Student: A tyrosine on a helix sits amid this site on IbaG, an acid stress protein from Escherichia coli. The target sequence is: MENNEIQSVLMNALSLQEVHVSGDGSHFQVIAVGELFDGMSRVKKQQTVYGPLMEYIADNRIHAVSIKAYTPAEWARDRKLNGF

The binder is a nanobody, numbered sequentially along its chain, and starts as: ELQLVESGGGLVQAGGSLTVSCAASGFTVGDFLMGWSRQAPGKERELVAGILILGLTKYADTVKGRFTISRDNAKNTLYLQMNSLKPEDTAMYYCARWVFRNGVIRSEDAYWGQGTQVTVSG

Predicted structure:
Amino acid sequence: MENNEIQSVLMNALSLQEVHVSGDGSHFQVIAVGELFDGMSRVKKQQTVYGPLMEYIADNRIHAVSIKAYTPAEWARDRKLNGF
Amino acid sequence: ELQLVESGGGLVQAGGSLTVSCAASGFTVGDFLMGWSRQAPGKERELVAGILILGLTKYADTVKGRFTISRDNAKNTLYLQMNSLKPEDTAMYYCARWVFRNGVIRSEDAYWGQGTQVTVSG
């Protein structure tokens, strides 16, 4: 599966401001930035991002995915730590 | 002891309806991402339906409008109501749980039940 396909799936399914995807075709890292995450726990944010990706994990098009989710305020603070 | 036990499968005519159930123990179904996948002979396992912790649902395009996933947290049970069944719905139906481990979800870390066979004749 390609990085831009994952980005498109997430942008189409969720109200996100930014999505950054890196990976090797089977193992991916996702950074999702959205106001919808305001007030959510870390686990709840991660599972919200995981939802649109469920079918790809279930059918092994994605073997592993790391998910980081931020509000825009959190992202403004942390983006340099993630190389942005 | 962690367990997922599917039941309710069987033989049904095309156009018919069937409900399959997944009884869980060792964890609370409402605290995890849960779903149903199916596998027909000679085919890859495919996600049929999923339910998020918040109760939002996802369906494969092939079953959308015909199948309904739900859960009963009091009975710790996941359900799949299947309506307007077609011969291509014939498969082993598996209940599954997914979890984050160290911030990562891995396909190998999914926990699967043993499955219940659904056969649609016609």

How do they meet?

Tutor: Every structure and outcome here is computed rather than measured. The binder's L33 rests on that tyrosine, target Y50, and on Q47. Its CDR2 loop reaches target K44, Q47 and E55, while CDR3 forms backbone hydrogen bonds with the target strand at H63, V65 and I67. Each trial is compared with the incumbent, the best design so far.

Student: In which direction do the binder mutations L33N and G103V push binding?

Tutor: Sharply downward, in the prediction. Originally L33 covers target Q47 and Y50, and G103 pairs with the backbone of target I67. The variant cannot be placed reliably. Asparagine may be too polar, or valine may distort the loop, but this trial cannot separate them.

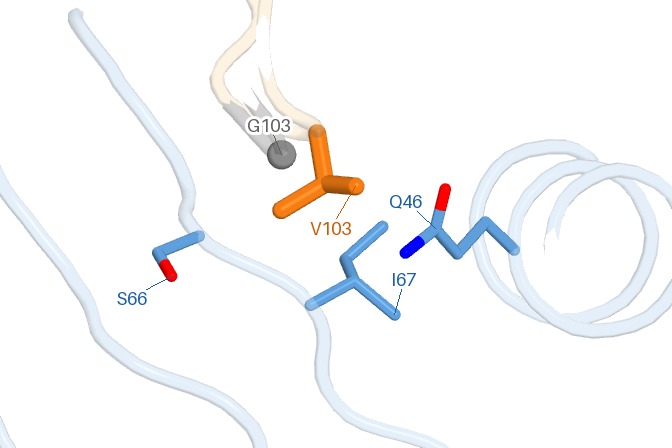
Binder G103V is shown with the old residue gray, the new one orange, and target Q46, S66 and I67 blue. Only one of the repeated predictions is pictured each time, with dashes for its possible hydrogen bonds; the description keeps to bonds found in a majority of the models.

Student: Does F100A strengthen or weaken the complex?

Tutor: Neither, as modelled. In CDR3, F100 contacts target Q46 and I67, and alanine keeps only Q46. Binder L33 gains contacts with target Q47, G51 and M54, which may compensate.

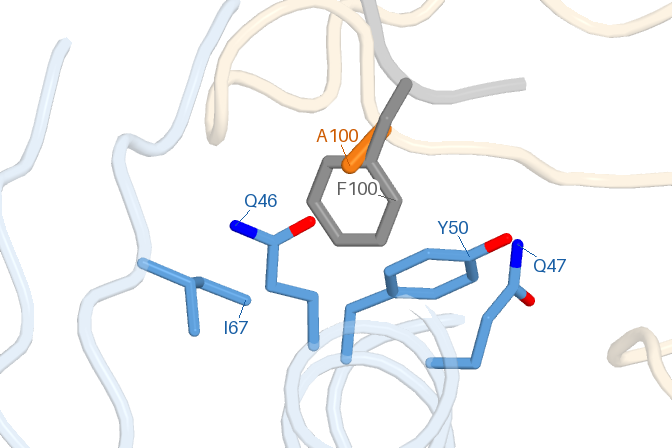
Binder F100A is shown with target Q46, Q47, Y50 and I67.

Student: How do you rate F100A together with I105V?

Tutor: Most likely neutral for predicted binding. A100 only grazes target Y50. Valine, like isoleucine, lies against target Y50 and I57 and keeps the backbone bond to V65, so a smaller hydrophobic residue seems adequate.

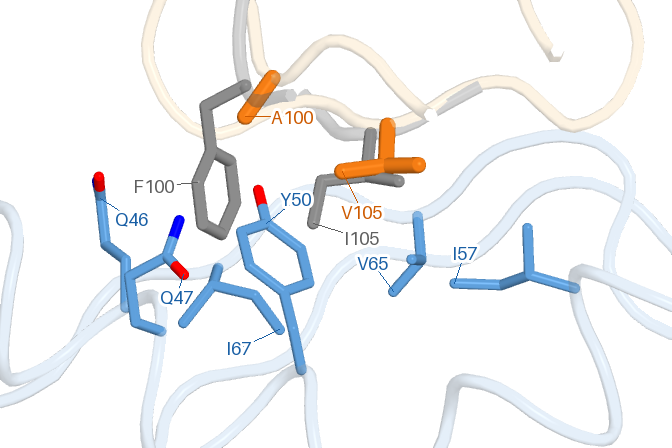
Binder I105V and F100A are shown with target Q46, Y50, I57, V65 and I67.

Student: Will L33Y with K58N let the binder engage more strongly?

Tutor: No, less strongly, by prediction. In CDR1, Y33 keeps target Y50 but trades Q47 for M54. In CDR2, lysine's salt bridge to target E55 gives way to a hydrogen bond from the shorter, uncharged asparagine to the backbone of target G51. Either mutation could be responsible.

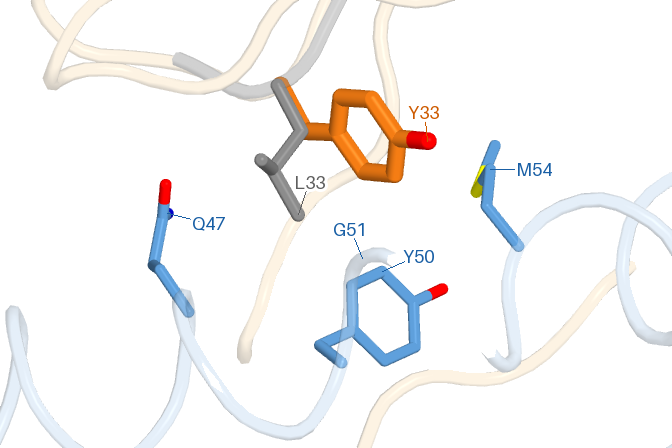
Binder L33Y is shown with target Q47, Y50, G51 and M54.

Student: Does the L52S variant bind more tightly or more loosely than the incumbent?

Tutor: More loosely, the prediction says. L52 in CDR2 only brushes target Q47, G51 and M54, yet with serine no dependable arrangement emerges. Such light contacts hardly explain that; perhaps leucine supports the loop's shape.

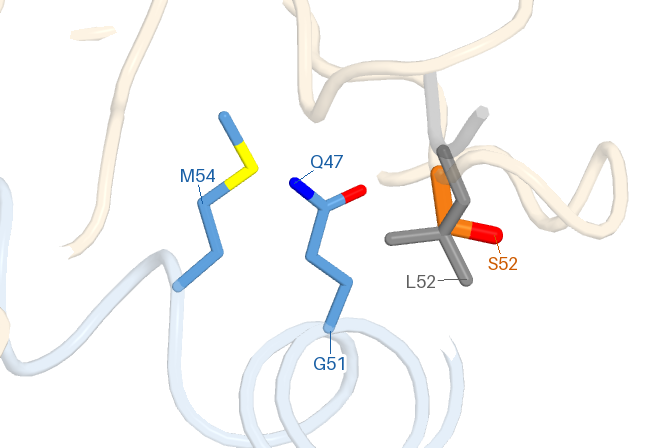
Binder L52S is shown with target Q47, G51 and M54.

Student: Which way do G50Y and I53N move binding?

Tutor: Probably downward, as computed. Binder G50 scarcely reaches target M54, whereas the new tyrosine presses on it and hydrogen-bonds to the backbone of G51. However, binder N53 loses isoleucine's packing on target Q47, and the salt bridge to target E55 disappears. The bulky ring may displace its neighbours, though neither mutation is tested alone.

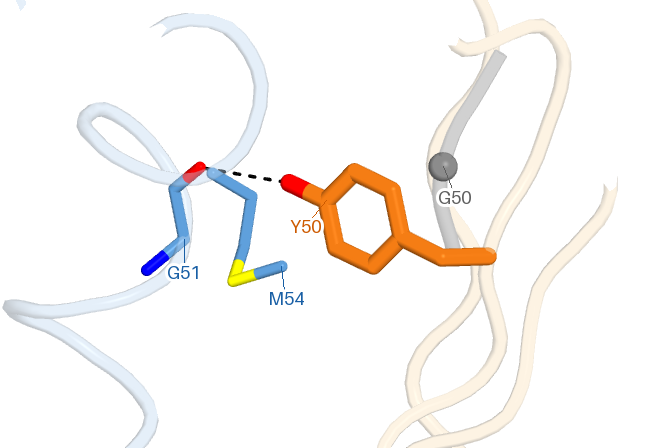
Binder G50Y is shown with target G51 and M54.

Student: Does L33Y alone strengthen or weaken the complex?

Tutor: It is predicted to do neither. Tyrosine covers target Q47 and Y50 as leucine does. That points to K58N in the earlier pair, at least alongside Y33. Yet the salt bridge to target E55 vanishes here too, so its loss alone seems not to explain that setback.

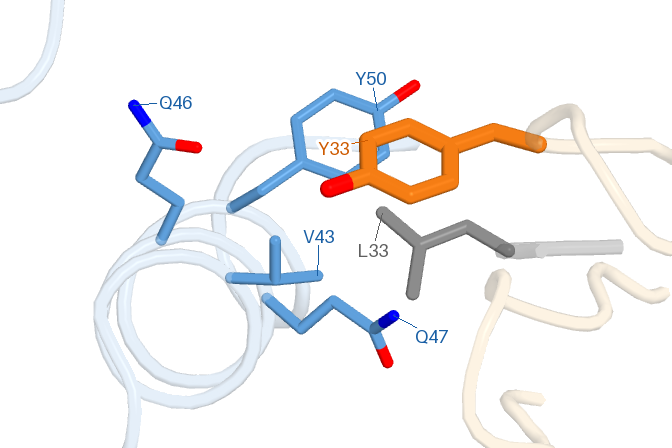
Binder L33Y is shown with target V43, Q46, Q47 and Y50.

Student: How does I105M rate as a modification?

Tutor: Probably harmful to modelled binding. Methionine retains the contacts with target Y50, I57 and V65. Elsewhere the packing shifts: binder L33 moves from target Y50 to M54, and binder I53 and F100 lose target Q47 and Q46 respectively. The longer chain may sit awkwardly in this particular design.

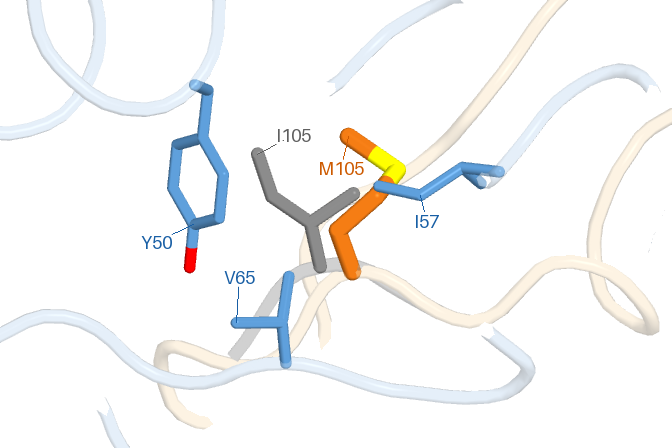
Binder I105M is shown with target Y50, I57 and V65.

Student: Will L33G make the binder engage more strongly?

Tutor: No, about as strongly, by prediction. Glycine gives up target Y50 and barely reaches Q47. Binder F100 now leans on target Y50, and binder L52 on target M54, perhaps making up the difference. The starting design remains the incumbent.

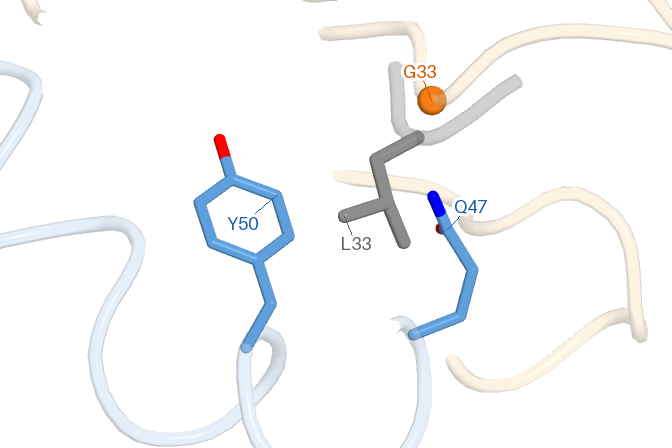
Binder L33G is shown with target Q47 and Y50.

Student: With I53T and L54F, is binding tighter or looser?

Tutor: Tighter, as predicted, and this becomes the incumbent. Where I53 simply packs against target Q47, threonine adds hydrogen bonds to it, including through the backbone. F54 keeps leucine's contact with target K44 and extends to Q47. A hydroxyl suits glutamine's amide, and a ring can lie along lysine's hydrocarbon stem, though the credit cannot be divided.

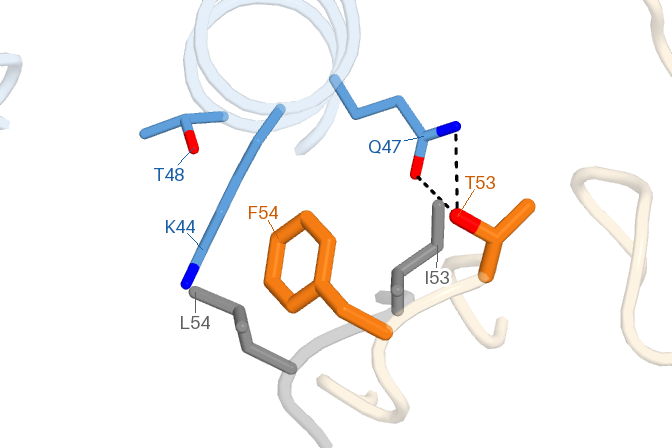
Binder L54F and I53T are shown with target K44, Q47 and T48.

Student: In which direction does F100H push binding?

Tutor: Nowhere; predicted binding stays put. In the incumbent, F100 touches target Q46, Q47, Y50 and I67. Histidine keeps Q46 and Y50 and hydrogen-bonds to Q46, apparently an even exchange of packing for polar contact.

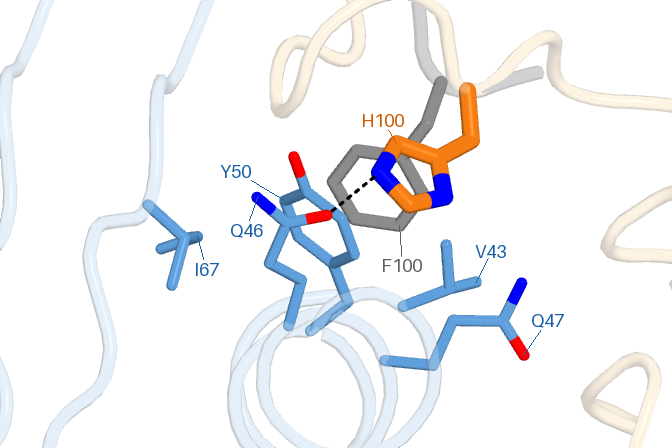
Binder F100H is shown with target Q46, Q47, Y50 and I67.

Student: Do M34L and V104N strengthen or weaken the complex?

Tutor: They weaken it slightly in the prediction. Either residue at binder position 34 only skims target M54. N104 keeps valine's contact with target S66 and adds a hydrogen bond, but binder F100 loses target I67. The new bond may not repay the cost of stripping water from asparagine, although M34L could also contribute.

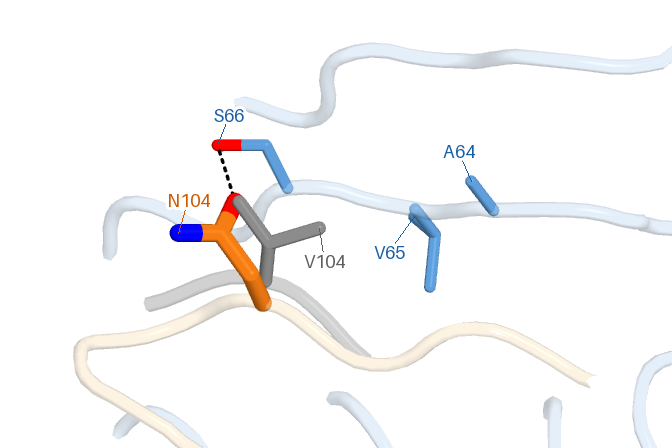
Binder V104N is shown with target A64, V65 and S66.

Student: How do you rate L33I?

Tutor: Beneficial for computed binding, so it joins T53 and F54 in the incumbent. Isoleucine holds target Q47 and Y50 and adds M54. Since glycine and tyrosine are both tolerated earlier, the gain plausibly reflects how its branched shape fits this hydrophobic patch, more than its size.

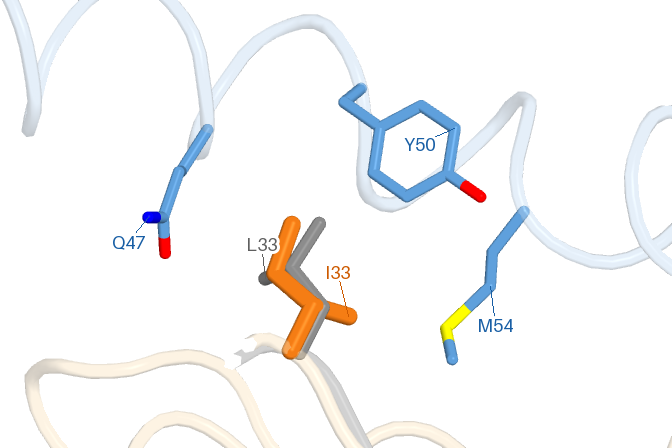
Binder L33I is shown with target Q47, Y50 and M54.

Student: Will I105M let this incumbent engage more strongly?

Tutor: Yes, slightly more strongly by prediction, and it is kept. Methionine again preserves isoleucine's contacts with target Y50, I57 and V65, while binder V104 and R106 lose their packing on target S66 and A64. The contacts don't explain the gain. The same mutation probably hurts the starting design, so its effect appears to depend on the surrounding residues.

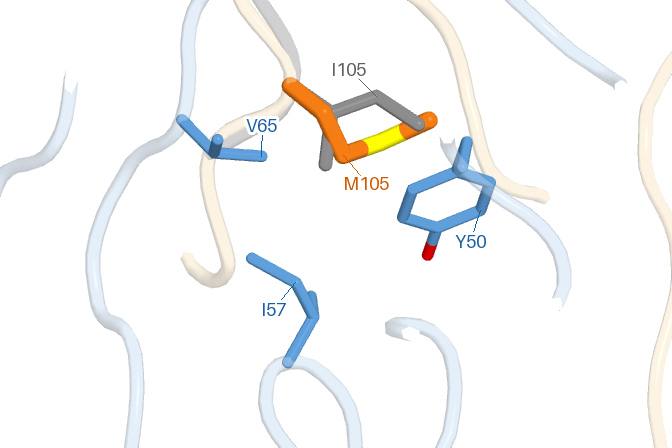
Binder I105M is shown with target Y50, I57 and V65.

Student: Does the variant with K58R and M105V bind more tightly or more loosely?

Tutor: Neither; it is expected to bind about as well, so the incumbent stays. K58 by now rests on target G51, and arginine adds a hydrogen bond to that backbone and contact with target P52. V105 keeps methionine's partners, target Y50, I57 and V65. Both swaps conserve chemical character, which may be why little changes.

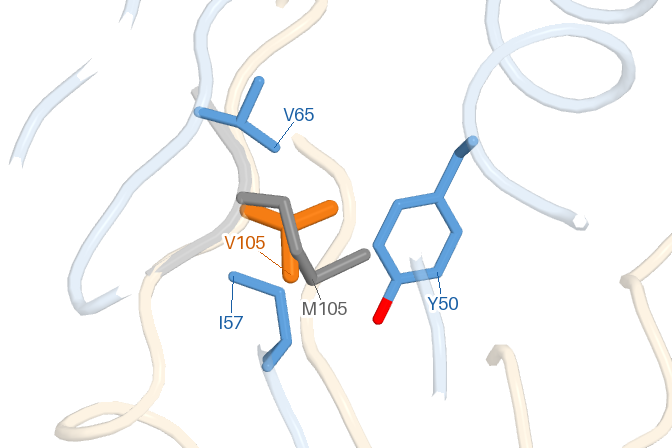
Binder M105V is shown with target Y50, I57 and V65.

Student: Which design is best overall?

Tutor: The one carrying L33I, I53T, L54F and I105M. It is predicted to bind far better than the start, with a confidently modelled interface. Its sequence is: ELQLVESGGGLVQAGGSLTVSCAASGFTVGDFIMGWSRQAPGKERELVAGILTFGLTKYADTVKGRFTISRDNAKNTLYLQMNSLKPEDTAMYYCARWVFRNGVMRSEDAYWGQGTQVTVSG

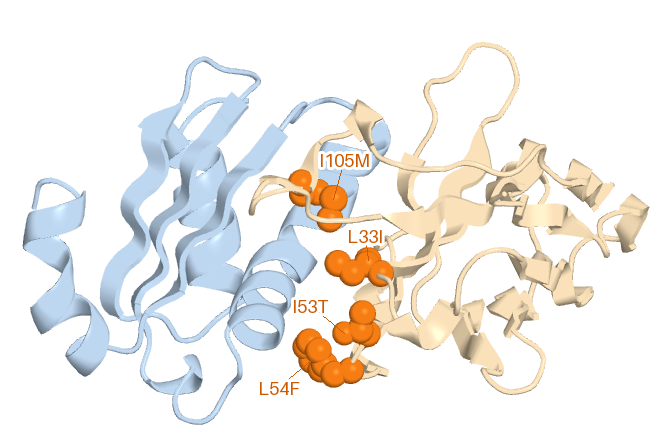
The final complex is shown with the target pale blue, the binder pale orange, and side chains that differ from the start as orange spheres.

Student: What does this target want from a binder?

Tutor: Along the target's helices, the predictions favor isoleucine at binder position 33 against Q47, Y50 and M54. They also favor pairing a small hydrogen-bonding residue at binder 53, facing target Q47, with an aromatic one at 54, over target K44. Binder L47 and W98, never varied, cover the target from M54 to A58.

Along the target's strand, the favored design keeps backbone bonds from binder 105 and 107 to V65 and H63. Position 105 carries a hydrophobic side chain against target Y50 and I57, with methionine slightly ahead of isoleucine only in the improved design. Binder position 100 is forgiving.

The predictions argue against the binder mutation L52S, against L33N with G103V, against K58N alongside L33Y, and probably against G50Y with I53N. They also lean slightly against M34L with V104N, where an added hydrogen bond brings no predicted gain.